# Fitting a minibinder to an Lrp/AsnC family regulator

A binder at this site must cover a small hydrophobic patch while also satisfying the exposed backbone groups and charged side chains around it. The site belongs to a bacterial Lrp/AsnC family transcriptional regulator, and the binder is a helical miniprotein of 63 residues. However believable they seem, all the structures and binding effects here are computed, not measured.

Target sequence: MKTDHEAFEPDAIDLQILSILQEHGRIALTKLAEQVGLSAPSVIERVKKLEDLGVITGYHAAVDARKLGQDVTAFIGVSIGDPRTIGVFEETIQQLEDILECHHVTGEHTVLLKVKTHNTATLESLIRAIRMIDGVIRTETMVVLSTHTERTQICVNRSESPHEAGNGKRHRHASAKNLNADTKRA

Starting binder: MSPDEYQQIMERELFDLFEQMKKNGVSKKEQAIILDEFHLNFPLIPREEFDAIAKEFTDYFDQ

Structure prediction before any mutation:
Amino acid sequence: MKTDHEAFEPDAIDLQILSILQEHGRIALTKLAEQVGLSAPSVIERVKKLEDLGVITGYHAAVDARKLGQDVTAFIGVSIGDPRTIGVFEETIQQLEDILECHHVTGEHTVLLKVKTHNTATLESLIRAIRMIDGVIRTETMVVLSTHTERTQICVNRSESPHEAGNGKRHRHASAKNLNADTKRA
Amino acid sequence: MSPDEYQQIMERELFDLFEQMKKNGVSKKEQAIILDEFHLNFPLIPREEFDAIAKEFTDYFDQ
Repeated sequence: MKTDHEAFEPDAIDLQILSILQEHGRIALTKLAEQVGLSAPSVIERVKKLEDLGVITGYHAAVDARKLGQDVTAFIGVSIGDPRTIGVFEETIQQLEDILECHHVTGEHTVLLKVKTHNTATLESLIRAIRMIDGVIRTETMVVLSTHTERTQICVNRSESPHEAGNGKRHRHASAKNLNADTKRA
Repeated sequence: MSPDEYQQIMERELFDLFEQMKKNGVSKKEQAIILDEFHLNFPLIPREEFDAIAKEFTDYFDQ
């Protein structure tokens, strides 16, 4: 069954727009238009349509958790024995802000959690809190030793040729120094 | 706010302005006045640059 009238059939230009915006959400729309070969109002109309359809769900800052002292990443498999308690489990998990993702999964566990916390002591406290939720019968924790890739960007296959993928190579300026933060956005 | 972000905000608001002017049947003479007032809200965009952008939007909405 398919109910995807609104969500289906982005064209090659839409995919190129999505690729660029995922890297440069604050880009001037005349610059985006230049890169995709449209006028600015044409690009704006397409971007608004992608937003209205929910293909673009929002614009957010990306934050490095380790710079905020959240040095531990872990995945926690949770087995829930009583299906009547799943609603309470989900509500409780949503309130635990160190839990970044909660997925109902196939396999040996019922739920897989991604968590980021400050250290092993705070991880232990979080695991205890999870185990105290009604219906939880066991947990299995996989502590991340290192992360080599962590991204939110959705790959746009075939339309993401090297010449289309984020060709803003001149953006290496100043981000390192941010002494330019004194000048604000100039 | 970065220069790119500042201009994106202006461009989105300008698009919305043109939609409203078309919906309300605003005359070309009145459009010019409204565009001049709009530009006052975005003083970091030079007049010549704003006029070029506004012309592009005018051509688009006149189709």

Binder helix 1 runs past target Gly25 to Lys31 and continues toward Lys48. Its Phe15 joins Phe57 of helix 3 in covering target Pro41 and Ile44. Each mutant is made from, and compared with, the current lead, which at first is the starting binder.

## 1. Q8N

What happens when binder Gln8, in helix 1, is shortened to asparagine?

Result: Predicted affinity falls. Gln8 hydrogen-bonds to the backbone of target Gly25 and Ile27 and rests against Leu29. The mutant cannot be placed reliably, so one can only infer that a shorter amide fits poorly among these particular neighbours. Gln8 stays.

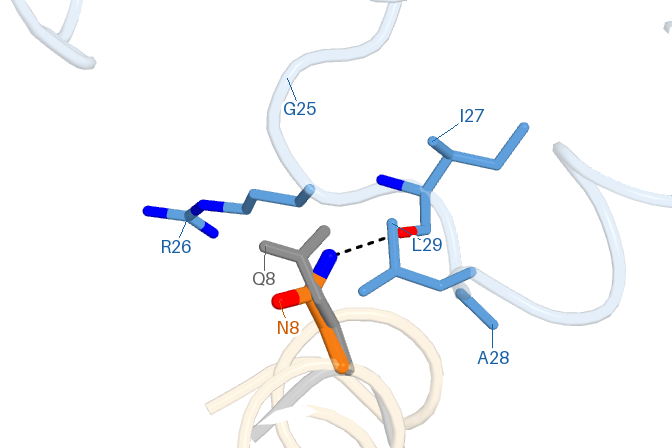
Q8N beside target Gly25 to Leu29, with the old side chain gray, the new one orange and target residues blue. These views use one predicted model apiece and draw its polar contacts as dashes; the text goes by what most predictions agree on, which may be fewer bonds.

## 2. Y60F

Does removing the hydroxyl of binder Tyr60, in helix 3, matter?

Result: The substitution is predicted to be harmless, and the lead is unchanged. A hydrogen bond to target Glu45 disappears, but the ring still covers Pro41 and Ser42 and now lies against Glu45. The ring appears to be the useful part.

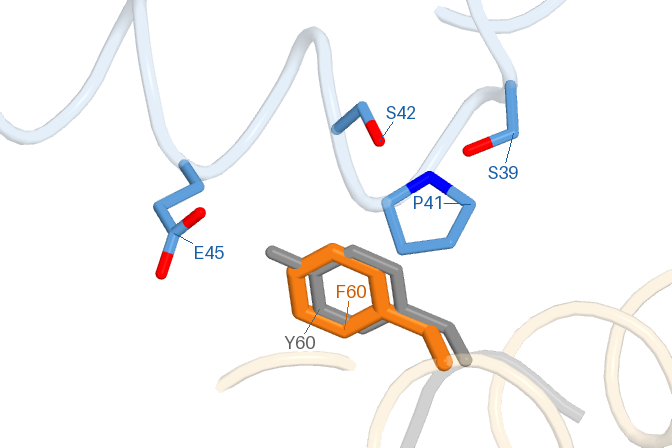
Y60F with target Ser39, Pro41, Ser42 and Glu45.

## 3. M1Y

How does tyrosine fare in place of the binder's N-terminal methionine?

Result: This mutant is expected to be a much weaker binder and is dropped. Met1 has no lasting contact with the target, and the mutant's placement is uncertain, so contacts do not explain the loss.

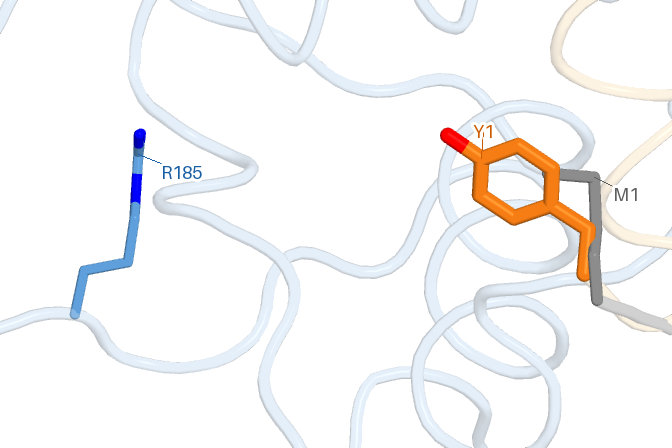
M1Y with target Arg185.

## 4. D4M

What follows when binder Asp4, early in helix 1, becomes methionine?

Result: The change is predicted to be harmful, so Asp4 stays. Aspartate touches target Ile27 and Ala28 and forms a salt bridge with Lys31. Methionine cannot pair with that charge, a possible cause, although there is no dependable model of the complex.

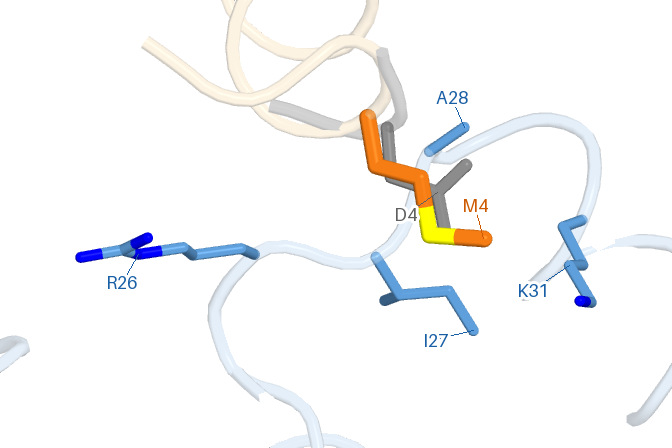
D4M with target Arg26, Ile27, Ala28 and Lys31.

## 5. Q8R

What does a long, positive arginine do at binder position 8?

Result: Predicted affinity falls, and the lead stands. No trustworthy pose emerges. Arginine may be too large for the spot where Gln8 meets the target backbone, or be repelled by nearby target Arg26.

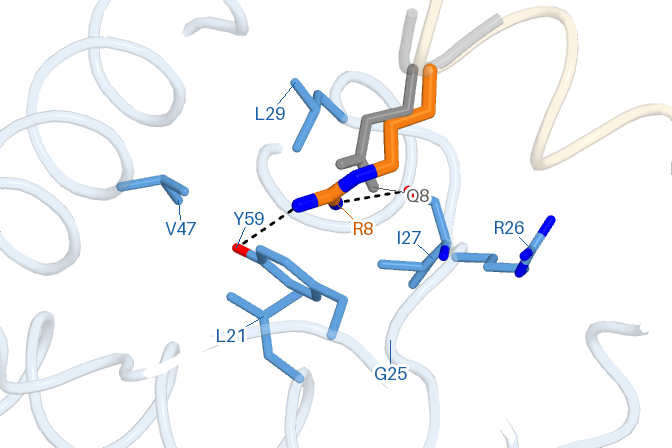
Q8R with target residues including Gly25, Arg26, Ile27 and Leu29.

## 6. Q7E and E11M

What if binder helix 1 gains a glutamate at position 7 and trades Glu11 for methionine?

Result: Predicted affinity rises, and this mutant becomes the current lead. Glu11's hydrogen bonds, to the backbone of target Leu29 and Thr30 and to the Thr30 side chain, pass to Glu7, whereas Gln7 only touches Ala28. Met11 settles against target Leu29 and Ile44. Keeping the polar bonds while adding hydrophobic contact may outweigh a lost backbone bond between binder Glu5 and target Arg26. Neither substitution can be credited alone.

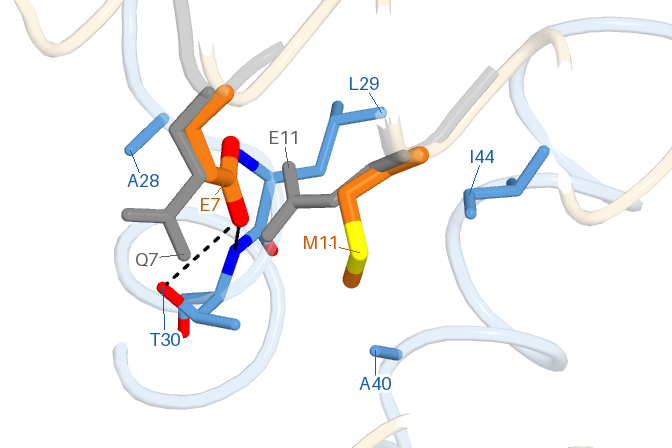
Q7E and E11M with target Ala28, Leu29, Thr30, Ala40 and Ile44.

## 7. D4E and M11G

How does the binder respond to a longer acid at position 4 and glycine at 11?

Result: The pair is predicted to be harmful and is discarded. Glu4 still touches target Ile27 and Ala28 but loses the Lys31 salt bridge, while Gly11 scarcely reaches Leu29 and Ile44. Binder Arg12 also loses its bond to target Tyr59, and binder Glu56 its contact with Pro41. Either substitution could be responsible, and glycine also tends to destabilize helices.

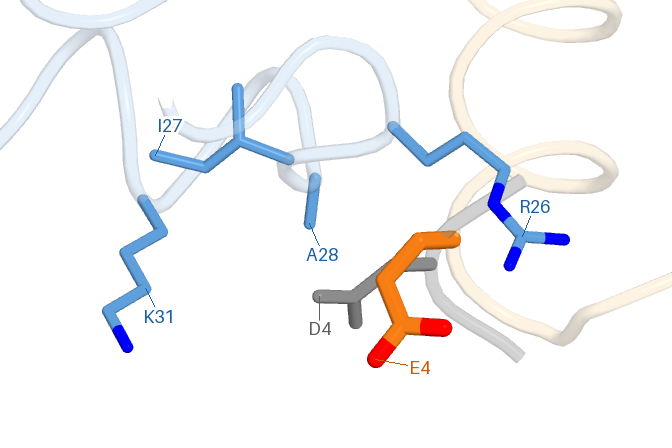
D4E with target Arg26, Ile27, Ala28 and Lys31.

## 8. D4E and F57R

What if D4E is instead combined with arginine at binder position 57, in helix 3?

Result: Predicted affinity falls sharply, and neither change is kept. Phe57 covers target Pro41 and Ile44, a nonpolar surface that probably suits a charge poorly. The mutant has no reliable pose, however, and D4E may share the blame.

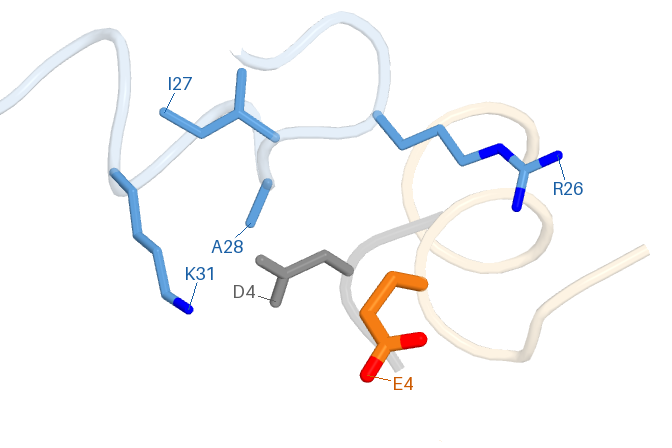
D4E, laid onto the earlier design's pose, with target Arg26, Ile27, Ala28 and Lys31.

## 9. E5D

What is the effect of shortening binder Glu5, in helix 1, by one carbon?

Result: The substitution is predicted to be helpful and joins the lead. Like glutamate, Asp5 lies against target Arg26 and forms a salt bridge with it. Binder Glu7 gains contact with target Leu29, while Asp4 loses Ile27 and Arg12 loses its bond to Tyr59. A less flexible acid may hold the bridge at lower cost, but the contacts give no clear answer.

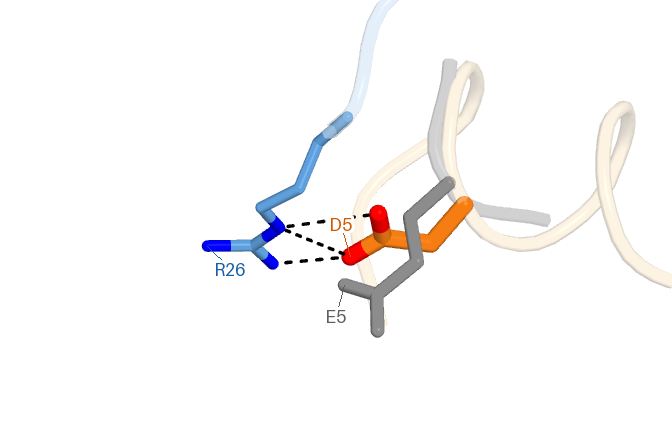
E5D with target Arg26.

## 10. Y60F

How does removing the binder's Tyr60 hydroxyl play out in the updated lead?

Result: Predicted affinity holds about level, and Tyr60 stays. Phe60 again touches target Pro41, Ser42 and Glu45, suggesting that the lost hydrogen bond to Glu45 adds little.

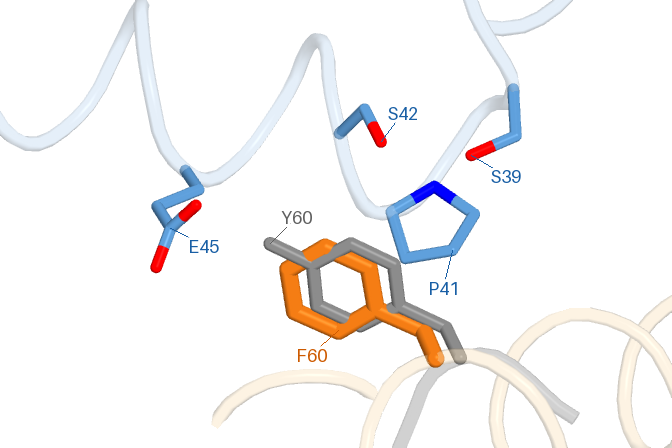
Y60F beside target Ser39, Pro41, Ser42 and Glu45.

## 11. E19Y

What happens when binder Glu19, further along helix 1, becomes tyrosine?

Result: A weaker binder is expected, so Glu19 remains. Its salt bridge with target Lys48 is lost, and tyrosine finds no consistent contact in exchange. The negative charge seems useful even though binder Asp16 also pairs with that lysine.

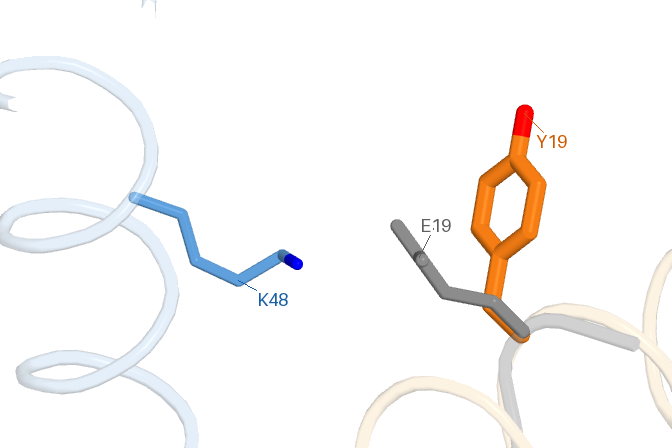
E19Y with target Lys48.

## 12. E7R

What does reversing the charge at binder position 7 do?

Result: It is predicted to be very harmful, and Glu7 is retained. Glutamate touches target Ala28 and Leu29 and hydrogen-bonds to Leu29 and Thr30, whereas arginine makes no stable contact. Binder Asp4, Asp5 and Gln8 each lose a contact too. Leu29 and Thr30 begin a target helix, where free backbone NH groups likely favor an acceptor over a positive donor.

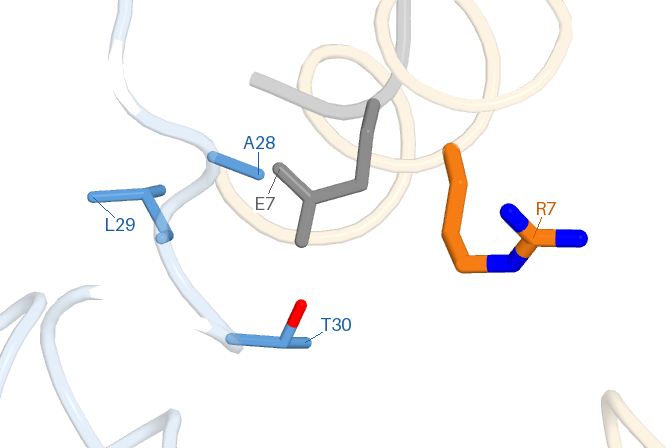
E7R with target Ala28, Leu29 and Thr30.

## 13. Q8N

How does asparagine fare at binder position 8 in the current lead?

Result: Predicted affinity rises greatly, making this the new lead. Gln8 bonds to the backbone of target Gly25 and Ile27; Asn8 bonds to that of Ile27 and Leu29 and nestles against Ala28 and Leu29. The gain comes despite binder Asp5 losing its packing against Arg26, and Glu7 its Ala28 contact and Leu29 backbone bond.

The same substitution is predicted to be harmful in mutant 1. The two backgrounds differ by E5D, Q7E and E11M, so some combination of these presumably lets the shorter amide fit.

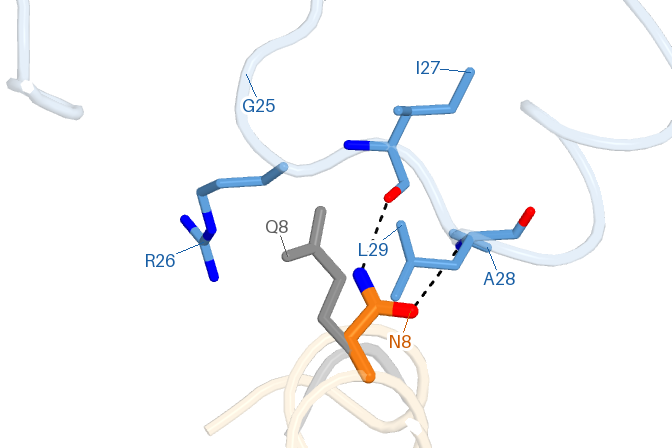
Q8N with target Gly25, Arg26, Ile27, Ala28 and Leu29.

## 14. P3E

What if binder Pro3, at the start of helix 1, becomes glutamate?

Result: Predicted affinity is essentially unchanged, and Pro3 stays. Neither residue engages the target steadily, which probably explains the tolerance.

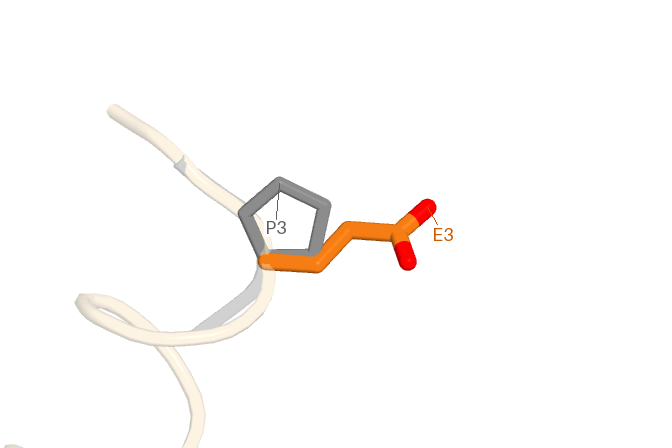
P3E, with no target residue near enough to draw.

## 15. S2Q and F57D

How do glutamine at binder position 2 and aspartate at 57 fare together?

Result: The mutant is expected to be a far weaker binder and is set aside. Ser2, in the N-terminal loop, only grazes target Arg26, while Phe57 covers Pro41 and Ile44. The mutant cannot be positioned with confidence. As in mutant 8, exchanging the ring for a charge is the likelier cause, but it is not tested alone.

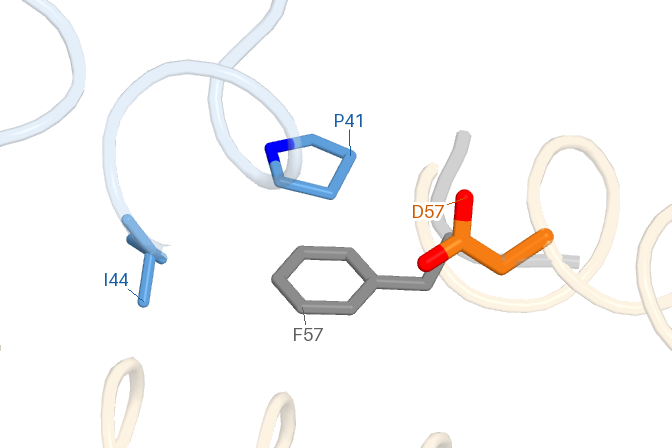
F57D, laid onto the earlier design's pose, with target Pro41 and Ile44.

## 16. F15Y and Y60F

What if the binder gains a hydroxyl at position 15 and loses one at 60?

Result: The exchange is predicted to be neutral and is not adopted. Tyr15 keeps Phe15's contacts with target Pro41, Ile44, Glu45 and Lys48, and takes over hydrogen bonding to Glu45 from position 60. Both rings keep their packing, which may be what counts.

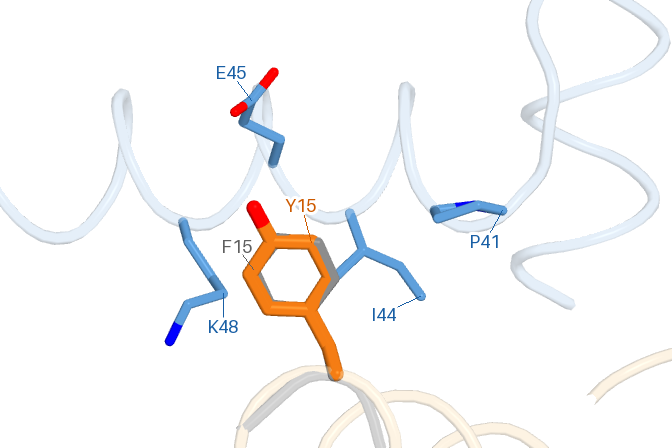
F15Y with target Pro41, Ile44, Glu45 and Lys48.

## 17. F50Y

What does adding a hydroxyl to binder Phe50, in helix 3, do?

Result: Predicted affinity stays about the same, as does the lead's claim to first place. Neither ring has a persistent target contact. Binder Met11 gains a contact with target Thr30, without evident benefit.

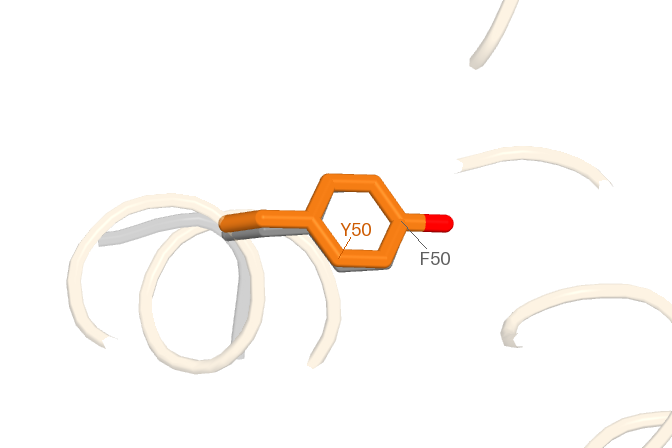
F50Y, with no target residue near enough to draw.

## 18. F15Y

How does tyrosine at binder position 15 fare on its own?

Result: It is predicted to be harmless but no improvement, so Phe15 stays. Either ring touches target Pro41, Ile44, Glu45 and Lys48, and here Tyr15 forms no hydrogen bond to Glu45.

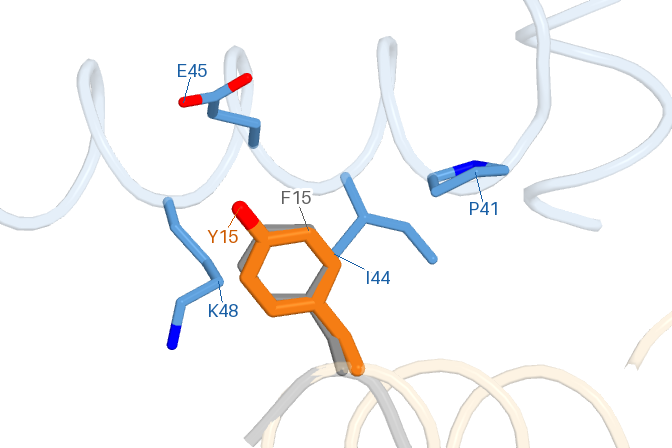
F15Y beside target Pro41, Ile44, Glu45 and Lys48.

## What this target wants

The best design is mutant 13, which carries E5D, Q7E, Q8N and E11M. Its interface is modelled with confidence, and it is expected to be a far stronger binder than the starting design.

Final binder: MSPDDYENIMMRELFDLFEQMKKNGVSKKEQAIILDEFHLNFPLIPREEFDAIAKEFTDYFDQ

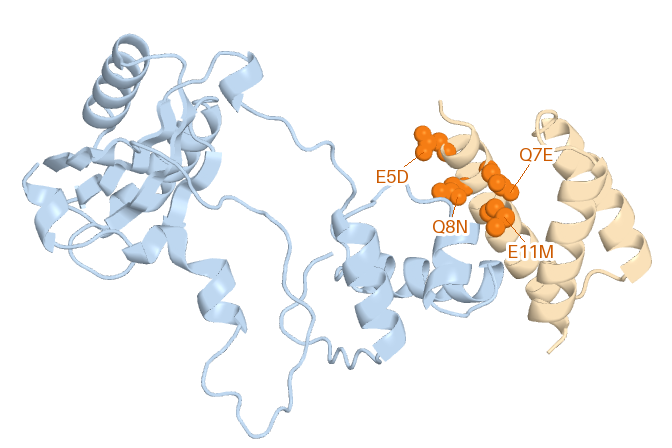
The final complex, with the target pale blue, the binder pale orange and side chains that differ from the start as orange spheres.

Along target Arg26 to Thr30, the predictions favor compact polar side chains: binder Asp4 against Ala28, Asp5 paired with Arg26, and Asn8 bonded to the backbone. Asn8 is favored only in the background with Asp5, Glu7 and Met11, so a rejected substitution can deserve another try once its neighbours change.

Over target Pro41 and Ile44, they favor hydrophobic cover from binder Met11 and aromatic rings at 15, 57 and 60, with hydroxyls optional at 15 and 60. Around this patch, binder Arg12 pairs with target Glu51, Asp16 pairs with Lys48, and Glu56 bonds to the Ala40 backbone. Acids are also preferred over the alternatives tried at binder positions 7 and 19, although neither is among the final model's steady contacts.

The predictions argue against arginine at binder position 7 or 8, methionine at 4, and tyrosine at 1 or 19. On the less direct evidence of paired substitutions, they also disfavor glycine at 11 and a charge of either sign at 57.